The target is a CheY-like chemotaxis protein from Actinomycetes, possibly a single domain of it.

Target sequence: MAVRCLIVDDSSRFIAAARGLLDGGAVSVVGAATTADDALQKIDELRPDVVLLDIDLGPESGFEVARRLGERVESERAGSERAGSEGAESERAGSGGAGGPRVILISARARADYEDLIAAVPVAGFLGKLELSPAAIIEMVSSC

The starting design, an 88-residue minibinder: QSEEEYNRETYKKMKAEVDEAVKKGIMSKEDAKIVLDFFRKRFSADPKEREEFADRLDRMKDRLESKKEKDEKTKELIELINRFLLVL

Computed backbone of the complex, before any changes:
């Protein structure tokens, strides 16, 4: 079973190169987005297992997108509990469960520049763009 | 400082990949020199120089992808070009 991956980066050239390296085996690239809003829509529509999220999205920050995703999942749970209804919304959570997709932050800068910020957001991990590969993605989501 | 450290680390990793590609016959020594010269100076390149190099890589990739049949070395070279494009 291939890991279904969404790429979020504001560079069309990066997206094309990443598809060329990642798609076709253990990882399937099911979509791409260049803005935070498009990414959130595509997550709902495509239900990927993994989101590769560039920290630098031009005017936006990948850290803020990761935070918004976490808050969105919490809001959906709170709303479901108040309604007294159960089950239906969990069908929309993503392929692996009610928590949404696993998020991997990616960057051209070193992890050390971001250690405190990475720790503050609900992500599975961080990969430098040089380290991006199907194996690195699989390893990161398998270890959680 | 961390940008300079990242650039040096990037060059070291790219050099290892390029040297291996030349050894395996995937990339010519001439093309290897051009690529490594750019990555060695990448942190001083202005955005226009980076874009011109990315365009050069894209054109090379397009030519390789237009081949009717692609042997394994051609496929590996396309993958290597994509790795360069990731880190520009």
């Amino acid at each position: 079973m291939a890991v279904r991956c969404l790429i979020v980066d504001d560079s069309s050239r990066f997206i094309a190169a990443a598809r060329g390296l990642l798609d076709g085996g253990a990882v399937s690239v099911v979509g791409a987005a260049t803005t935070a809003d498009d990414a959130l829509q595509k997550i709902d529509e495509l239900r990927p297992d993994v989101v590769l999220l560039d920290i630098d999205l031009g005017p936006e920050s990948g850290f803020e997108v990761a935070r918004r995703l976490g808050e969105r999942v919490e809001s959906e749970r709170a709303g479901s509990e108040r309604a007294g209804s159960e089950g239906a919304e969990s069908e929309r959570a993503g392929s692996g469960g009610a928590g949404g997709p696993r998020v991997i932050l990616i960057s051209a800068r070193a992890r050390a520049d971001y250690e405190d910020l990475i720790a503050a957001v609900p992500v599975a991990g961080f990969l430098g763009k040089l380290e991006l590969s199907p194996a690195a993605i699989i390893e990161m989501v398998s270890s959680c | 400082q961390s940008e300079e450290e990242y650039n040096r680390e990037t060059y070291k990793k790219m050099k290892a990949e390029v040297d291996e590609a030349v050894k395996k016959g995937i990339m010519s020594k001439e093309d290897a020199k051009i690529v490594l010269d750019f990555f060695r100076k990448r942190f001083s390149a202005d955005p226009k120089e980076r874009e011109e190099f990315a365009d050069r890589l894209d054109r090379m990739k397009d030519r390789l992808e237009s081949k009717k049949e692609k042997d394994e070395k051609t496929k590996e070279l396309i993958e290597l070009i994509n790795r360069f494009l990731l880190v520009l």

The target's site comprises a helical stretch from Arg13 to Leu21, a loop bearing Ala108 and Arg109, and the segment from Gly128 to Leu132. All structures and outcomes here are predicted by computation, with no experimental testing. Each variant is compared with the parent sequence, the best design so far. Changes always refer to binder residues.

Problem: What does K13E/E51I/A54F, in helices 1 and 3, do to the starting design?

Solution: Predicted binding is sharply reduced, and no reliable complex emerges. In the parent, binder Lys13 pairs with target Glu131, while Glu51 and Ala54 meet target Arg13. Reversing one charge, removing another and adding bulk could each contribute.

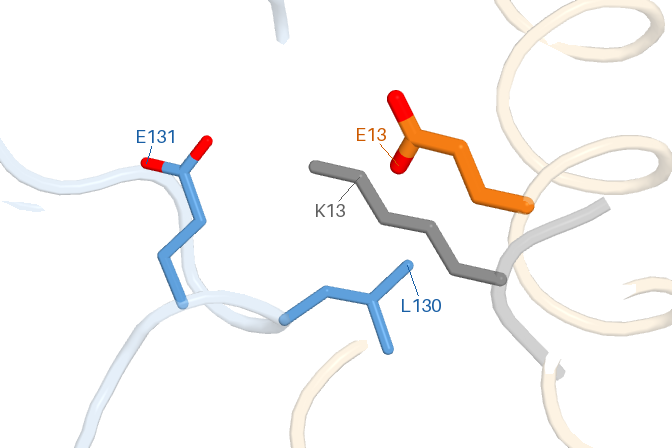
K13E near target Leu130 and Glu131, with the old side chain gray, the new one orange and target residues blue. These views use one predicted model apiece and draw its polar contacts as dashes; a bond that most other predictions lack is treated as absent in the text.

Problem: What follows from E79D in helix 4?

Solution: Predicted binding is essentially unchanged. The shorter acid rests against target Leu21, which glutamate only grazes, but this brings no evident gain.

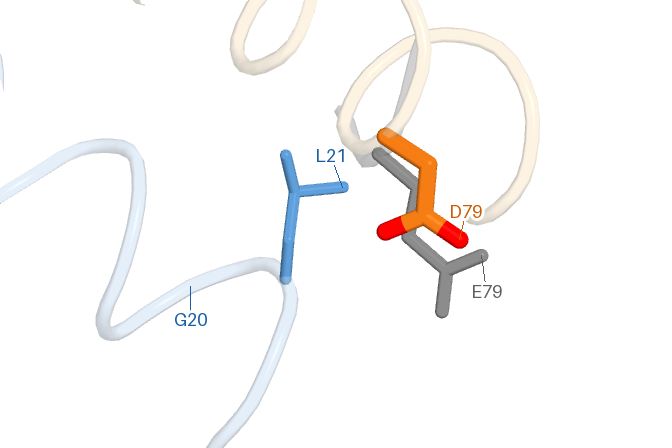
E79D beside target Gly20 and Leu21.

Problem: How does D58E, in helix 3, fare?

Solution: It reduces predicted binding. Both acids lie against target Arg13 and form a salt bridge with it, so the contacts do not explain the loss. The longer side chain may fit less comfortably.

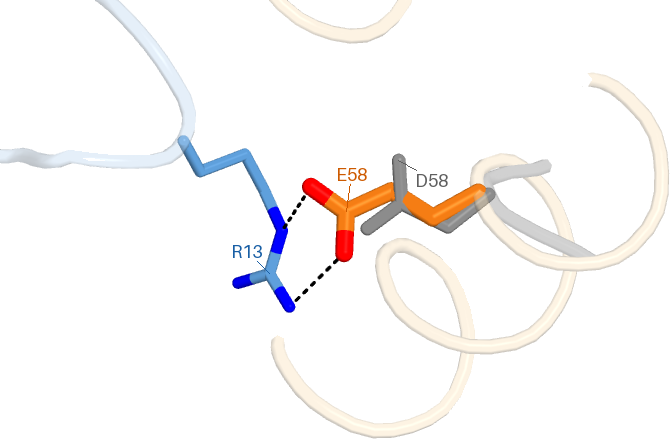
D58E with target Arg13.

Problem: What is the effect of T10F in helix 1?

Solution: Predicted binding stays about level. Phenylalanine contacts target Leu130, as threonine does, while binder Ser2 loses its hydrogen bond to target Asp113. The ring appears tolerated beside this nonpolar residue.

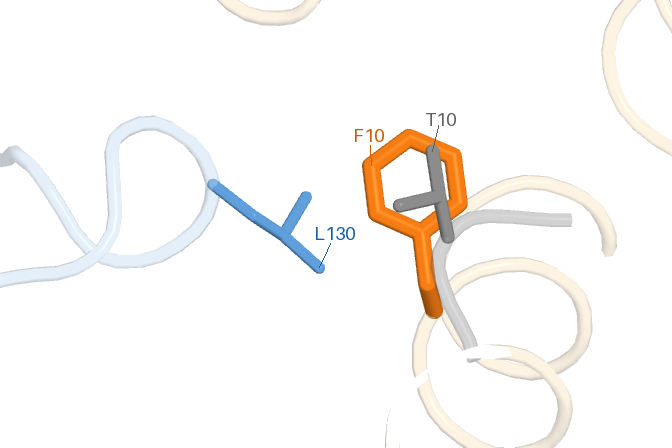
T10F with target Leu130.

Problem: What happens with K12A/K24D/D58E, in helices 1 and 3?

Solution: Predicted binding is reduced. Binder positions 12 and 24 make no lasting target contact before or after. Glu58 keeps the bridge to target Arg13, and the binder's Ser2 hydrogen bond disappears. The result is consistent with D58E alone.

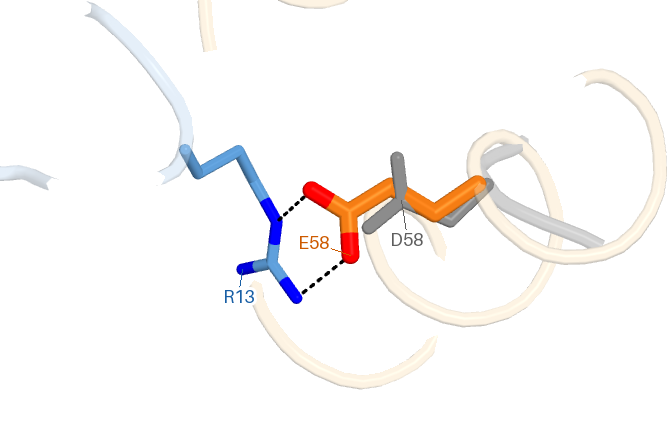
D58E beside target Arg13.

Problem: What does N7Y/T10F/E79K, in helices 1 and 4, do?

Solution: Predicted binding is improved, and this variant becomes the parent sequence. Binder position 7 still has no stable target contact, Phe10 sits against target Leu130, and Lys79 grazes target Leu21 as glutamate does. The binder's Ser2 hydrogen bond is lost. These contacts do not explain the gain, and since T10F alone is neutral, the other changes or the combination probably matter.

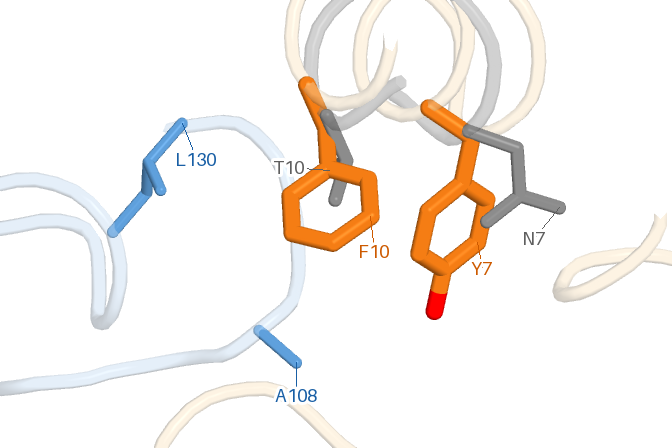
T10F and N7Y near target Ala108 and Leu130.

Problem: How does Q1K/R83K/L86H, at the N-terminus and in helix 4, compare?

Solution: Predicted binding falls steeply, with no dependable placement of the binder. The parent's Gln1 only brushes the target, but its Arg83 contacts target Leu21 and hydrogen-bonds to the Leu130 backbone. Its Leu86 nestles among target Phe14, Ala17, Ala18, Leu21 and Leu132. Polar histidine probably suits that hydrophobic pocket poorly, though its effect is not isolated.

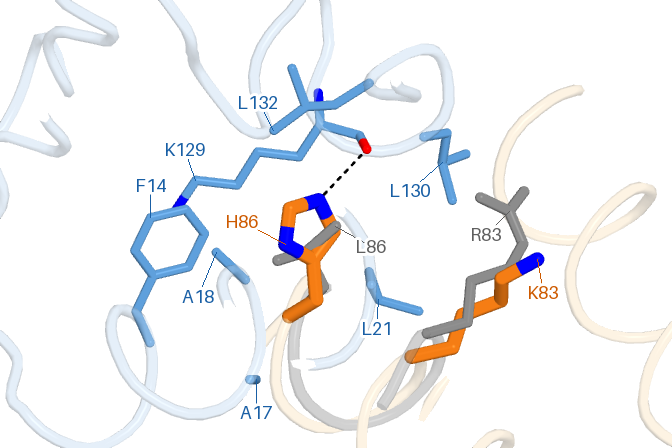
L86H and R83K near target Phe14, Leu21, Leu130 and Leu132.

Problem: What comes of E3K/Y7W/L86D, in helices 1 and 4?

Solution: Predicted binding is greatly reduced, and the binder's position is uncertain. In the parent, Glu3 skims target Arg109 and Tyr7 has no regular partner. Burying aspartate in place of Leu86 is the likeliest cost, although lysine could also repel target Arg109.

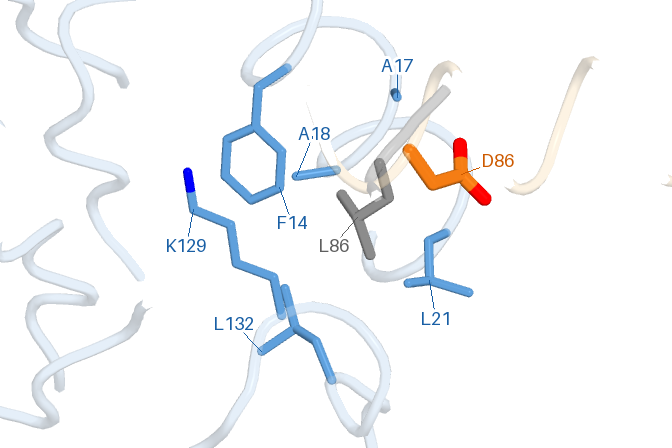
L86D among target Phe14, Ala17, Ala18, Leu21 and Leu132.

Problem: What about E3I/K13Y/R83L, in helices 1 and 4?

Solution: There is a large reduction in predicted binding. Binder Tyr13 keeps lysine's contact with target Leu130 but cannot form its salt bridge to Glu131. Binder Leu83 only brushes target Leu21 and loses arginine's backbone hydrogen bond. Binder position 3 shifts its faint contact from target Arg109 to Asp113. The lost polar interactions may share responsibility.

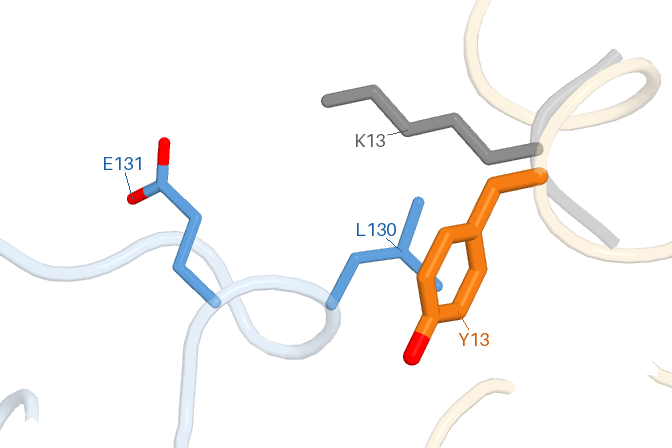
K13Y with target Leu130 and Glu131.

Problem: How does E3K/R83L/L86D, in the same helices, perform?

Solution: Predicted binding is severely reduced, and no trustworthy arrangement is found. Binder Lys3 brings positive charge near target Arg109, Leu83 lacks arginine's hydrogen-bonding group, and Asp86 replaces the pocket's leucine with an acid. Any of these could hurt.

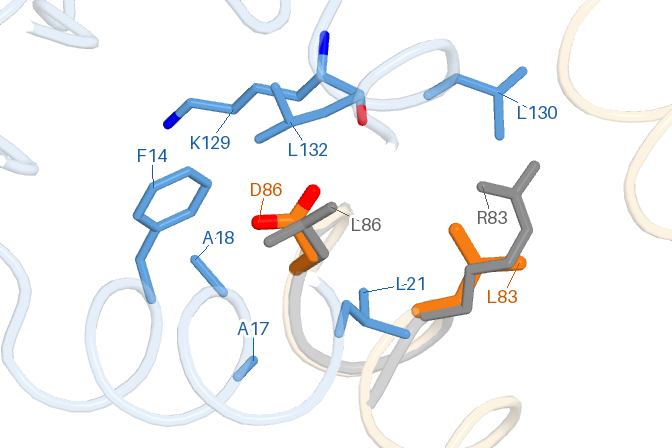
L86D and R83L, laid onto the parent's pose, near target Phe14, Leu21, Leu130 and Leu132.

Problem: What does L86F do on its own?

Solution: It strongly reduces predicted binding. Phenylalanine retains leucine's pocket neighbors and also reaches target Lys129, but the bridge from binder Lys13 to target Glu131 is lost. Hydrophobicity seems insufficient here: the larger, rigid ring may disturb how the binder sits.

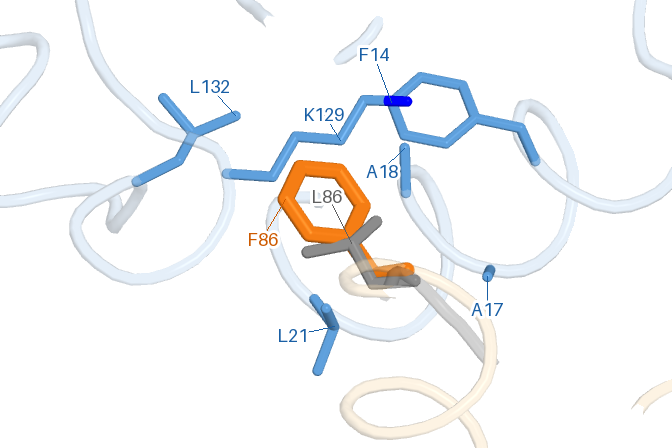
L86F among target Phe14, Ala17, Ala18, Leu21, Lys129 and Leu132.

Problem: What results from Y6W/E51Q/V87L, in helices 1, 3 and 4?

Solution: Predicted binding is reduced. Binder Trp6 extends tyrosine's contact with target Ala110 to Ala108 and Arg109, and Leu87 keeps valine's contacts with target Lys129 and Leu130. Neutral Gln51, however, gives up the salt bridge to target Arg13, a plausible source of the loss.

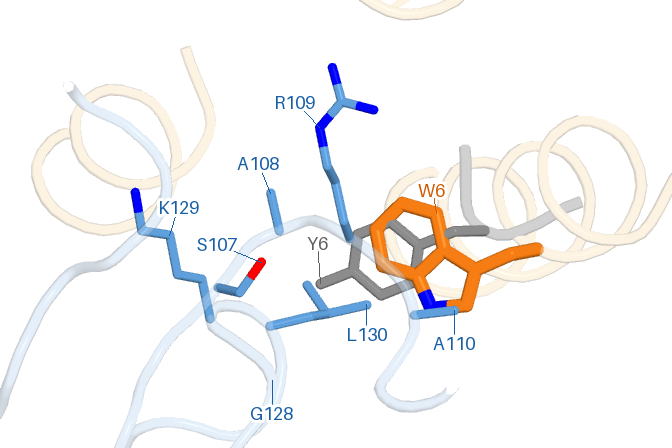
Y6W near target Ala108, Arg109 and Ala110.

Problem: How does Y7F/M14S/A54I, in helices 1 and 3, fare?

Solution: Predicted binding drops markedly. Binder position 7 remains unengaged, Ser14 loses methionine's light touch on target Leu130, and Ile54 meets target Arg13 as alanine does. Binder Tyr6 and Asn82 gain contacts, but Lys13 disengages and Asp55 loses its bridge to target Arg13. The bulkier isoleucine may crowd that arginine.

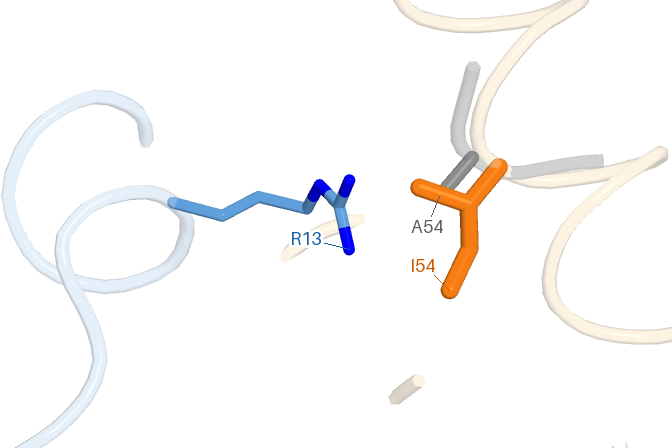
A54I with target Arg13.

Problem: What is the effect of Y6R in helix 1?

Solution: Predicted binding is reduced. Tyrosine lies against target Ala110, whereas arginine finds no persistent partner. An aromatic ring probably suits this surface better than a flexible, charged chain.

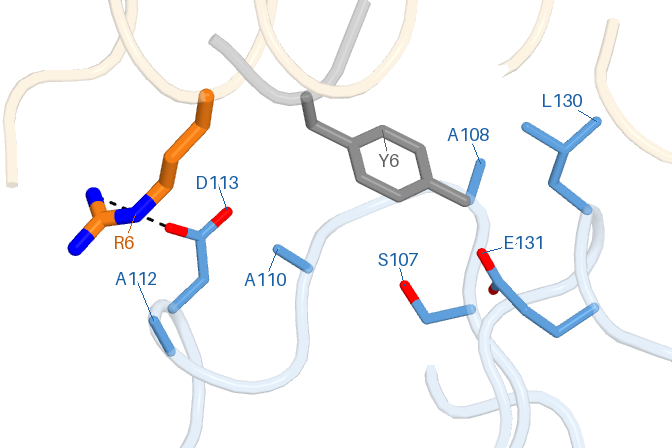
Y6R near target Ala108, Ala110, Asp113 and Leu130.

Problem: What happens with E3L/Y6R/D55E, in helices 1 and 3?

Solution: This variant reduces predicted binding. Binder Arg6 trades the contact with target Ala110 for a salt bridge to Asp113. Meanwhile Leu3 loses the faint contact with target Arg109, and Glu55 only skims target Arg13, which aspartate bridges. The new ion pair apparently cannot offset these losses.

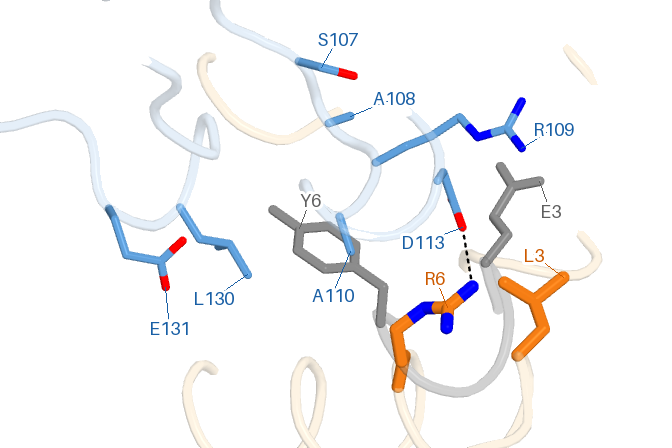
Y6R and E3L near target Arg109, Ala110 and Asp113.

Problem: What does F84L, in helix 4, do?

Solution: Predicted binding is improved, and the change is kept. Neither side chain holds a contact with the target, so the effect is presumably indirect, perhaps through repacking of the binder's helices. Binder Tyr6 moves from target Ala110 to Leu130 and hydrogen-bonds to Glu131, while Tyr7 bonds to the target's Ala108 backbone. Binder Lys13 releases target Leu130 and Glu131, so its salt bridge appears dispensable in this arrangement.

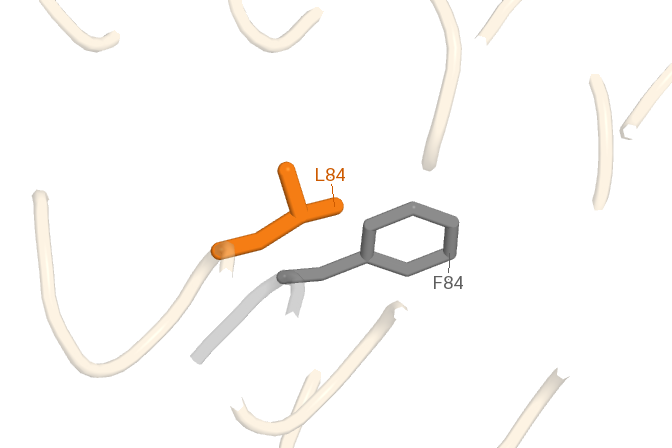
F84L, with no target residue close enough to be drawn.

The best design overall carries N7Y/T10F/E79K/F84L. Its predicted binding is greatly improved over the start, and its interface is modelled with confidence.

Final sequence: QSEEEYYREFYKKMKAEVDEAVKKGIMSKEDAKIVLDFFRKRFSADPKEREEFADRLDRMKDRLESKKEKDEKTKELIKLINRLLLVL

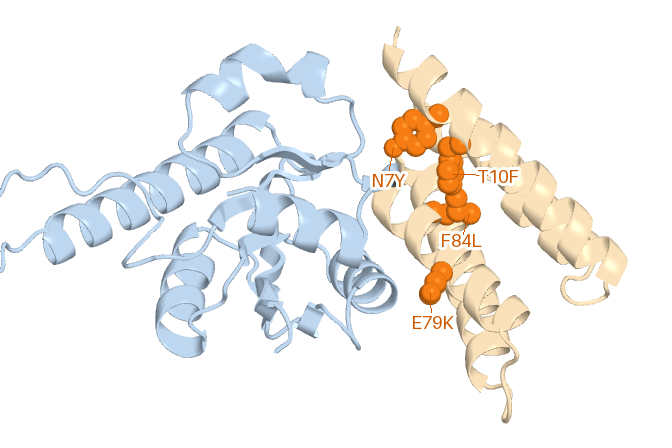
The final complex, with the target pale blue, the binder pale orange and side chains that differ from the start as orange spheres.

The predictions favor leucine at binder position 86, in the hydrophobic pocket around target Phe14 and Leu132. Nearby, binder Asn82 and Val87 add packing, and Arg83 hydrogen-bonds to the backbone of target Lys129, Leu130 and Leu132. Target Arg13 appears best served by the binder's acidic Glu51, Asp55 and Asp58, with small Ala54 and nonpolar Leu85 alongside. In helix 1, the favored design gathers aromatic Tyr6, Tyr7 and Phe10 around target Leu130, with the tyrosines supplying hydrogen bonds and Glu3 pairing with target Arg109. Leucine is preferred to phenylalanine at binder position 84.

The clearest binder changes to avoid are phenylalanine at 86, glutamate at 58 and arginine at 6. Polar residues at 86, replacement of Arg83, bulk at 54 and loss of charge at 51 also look unfavorable, though these appear only in combination with other changes.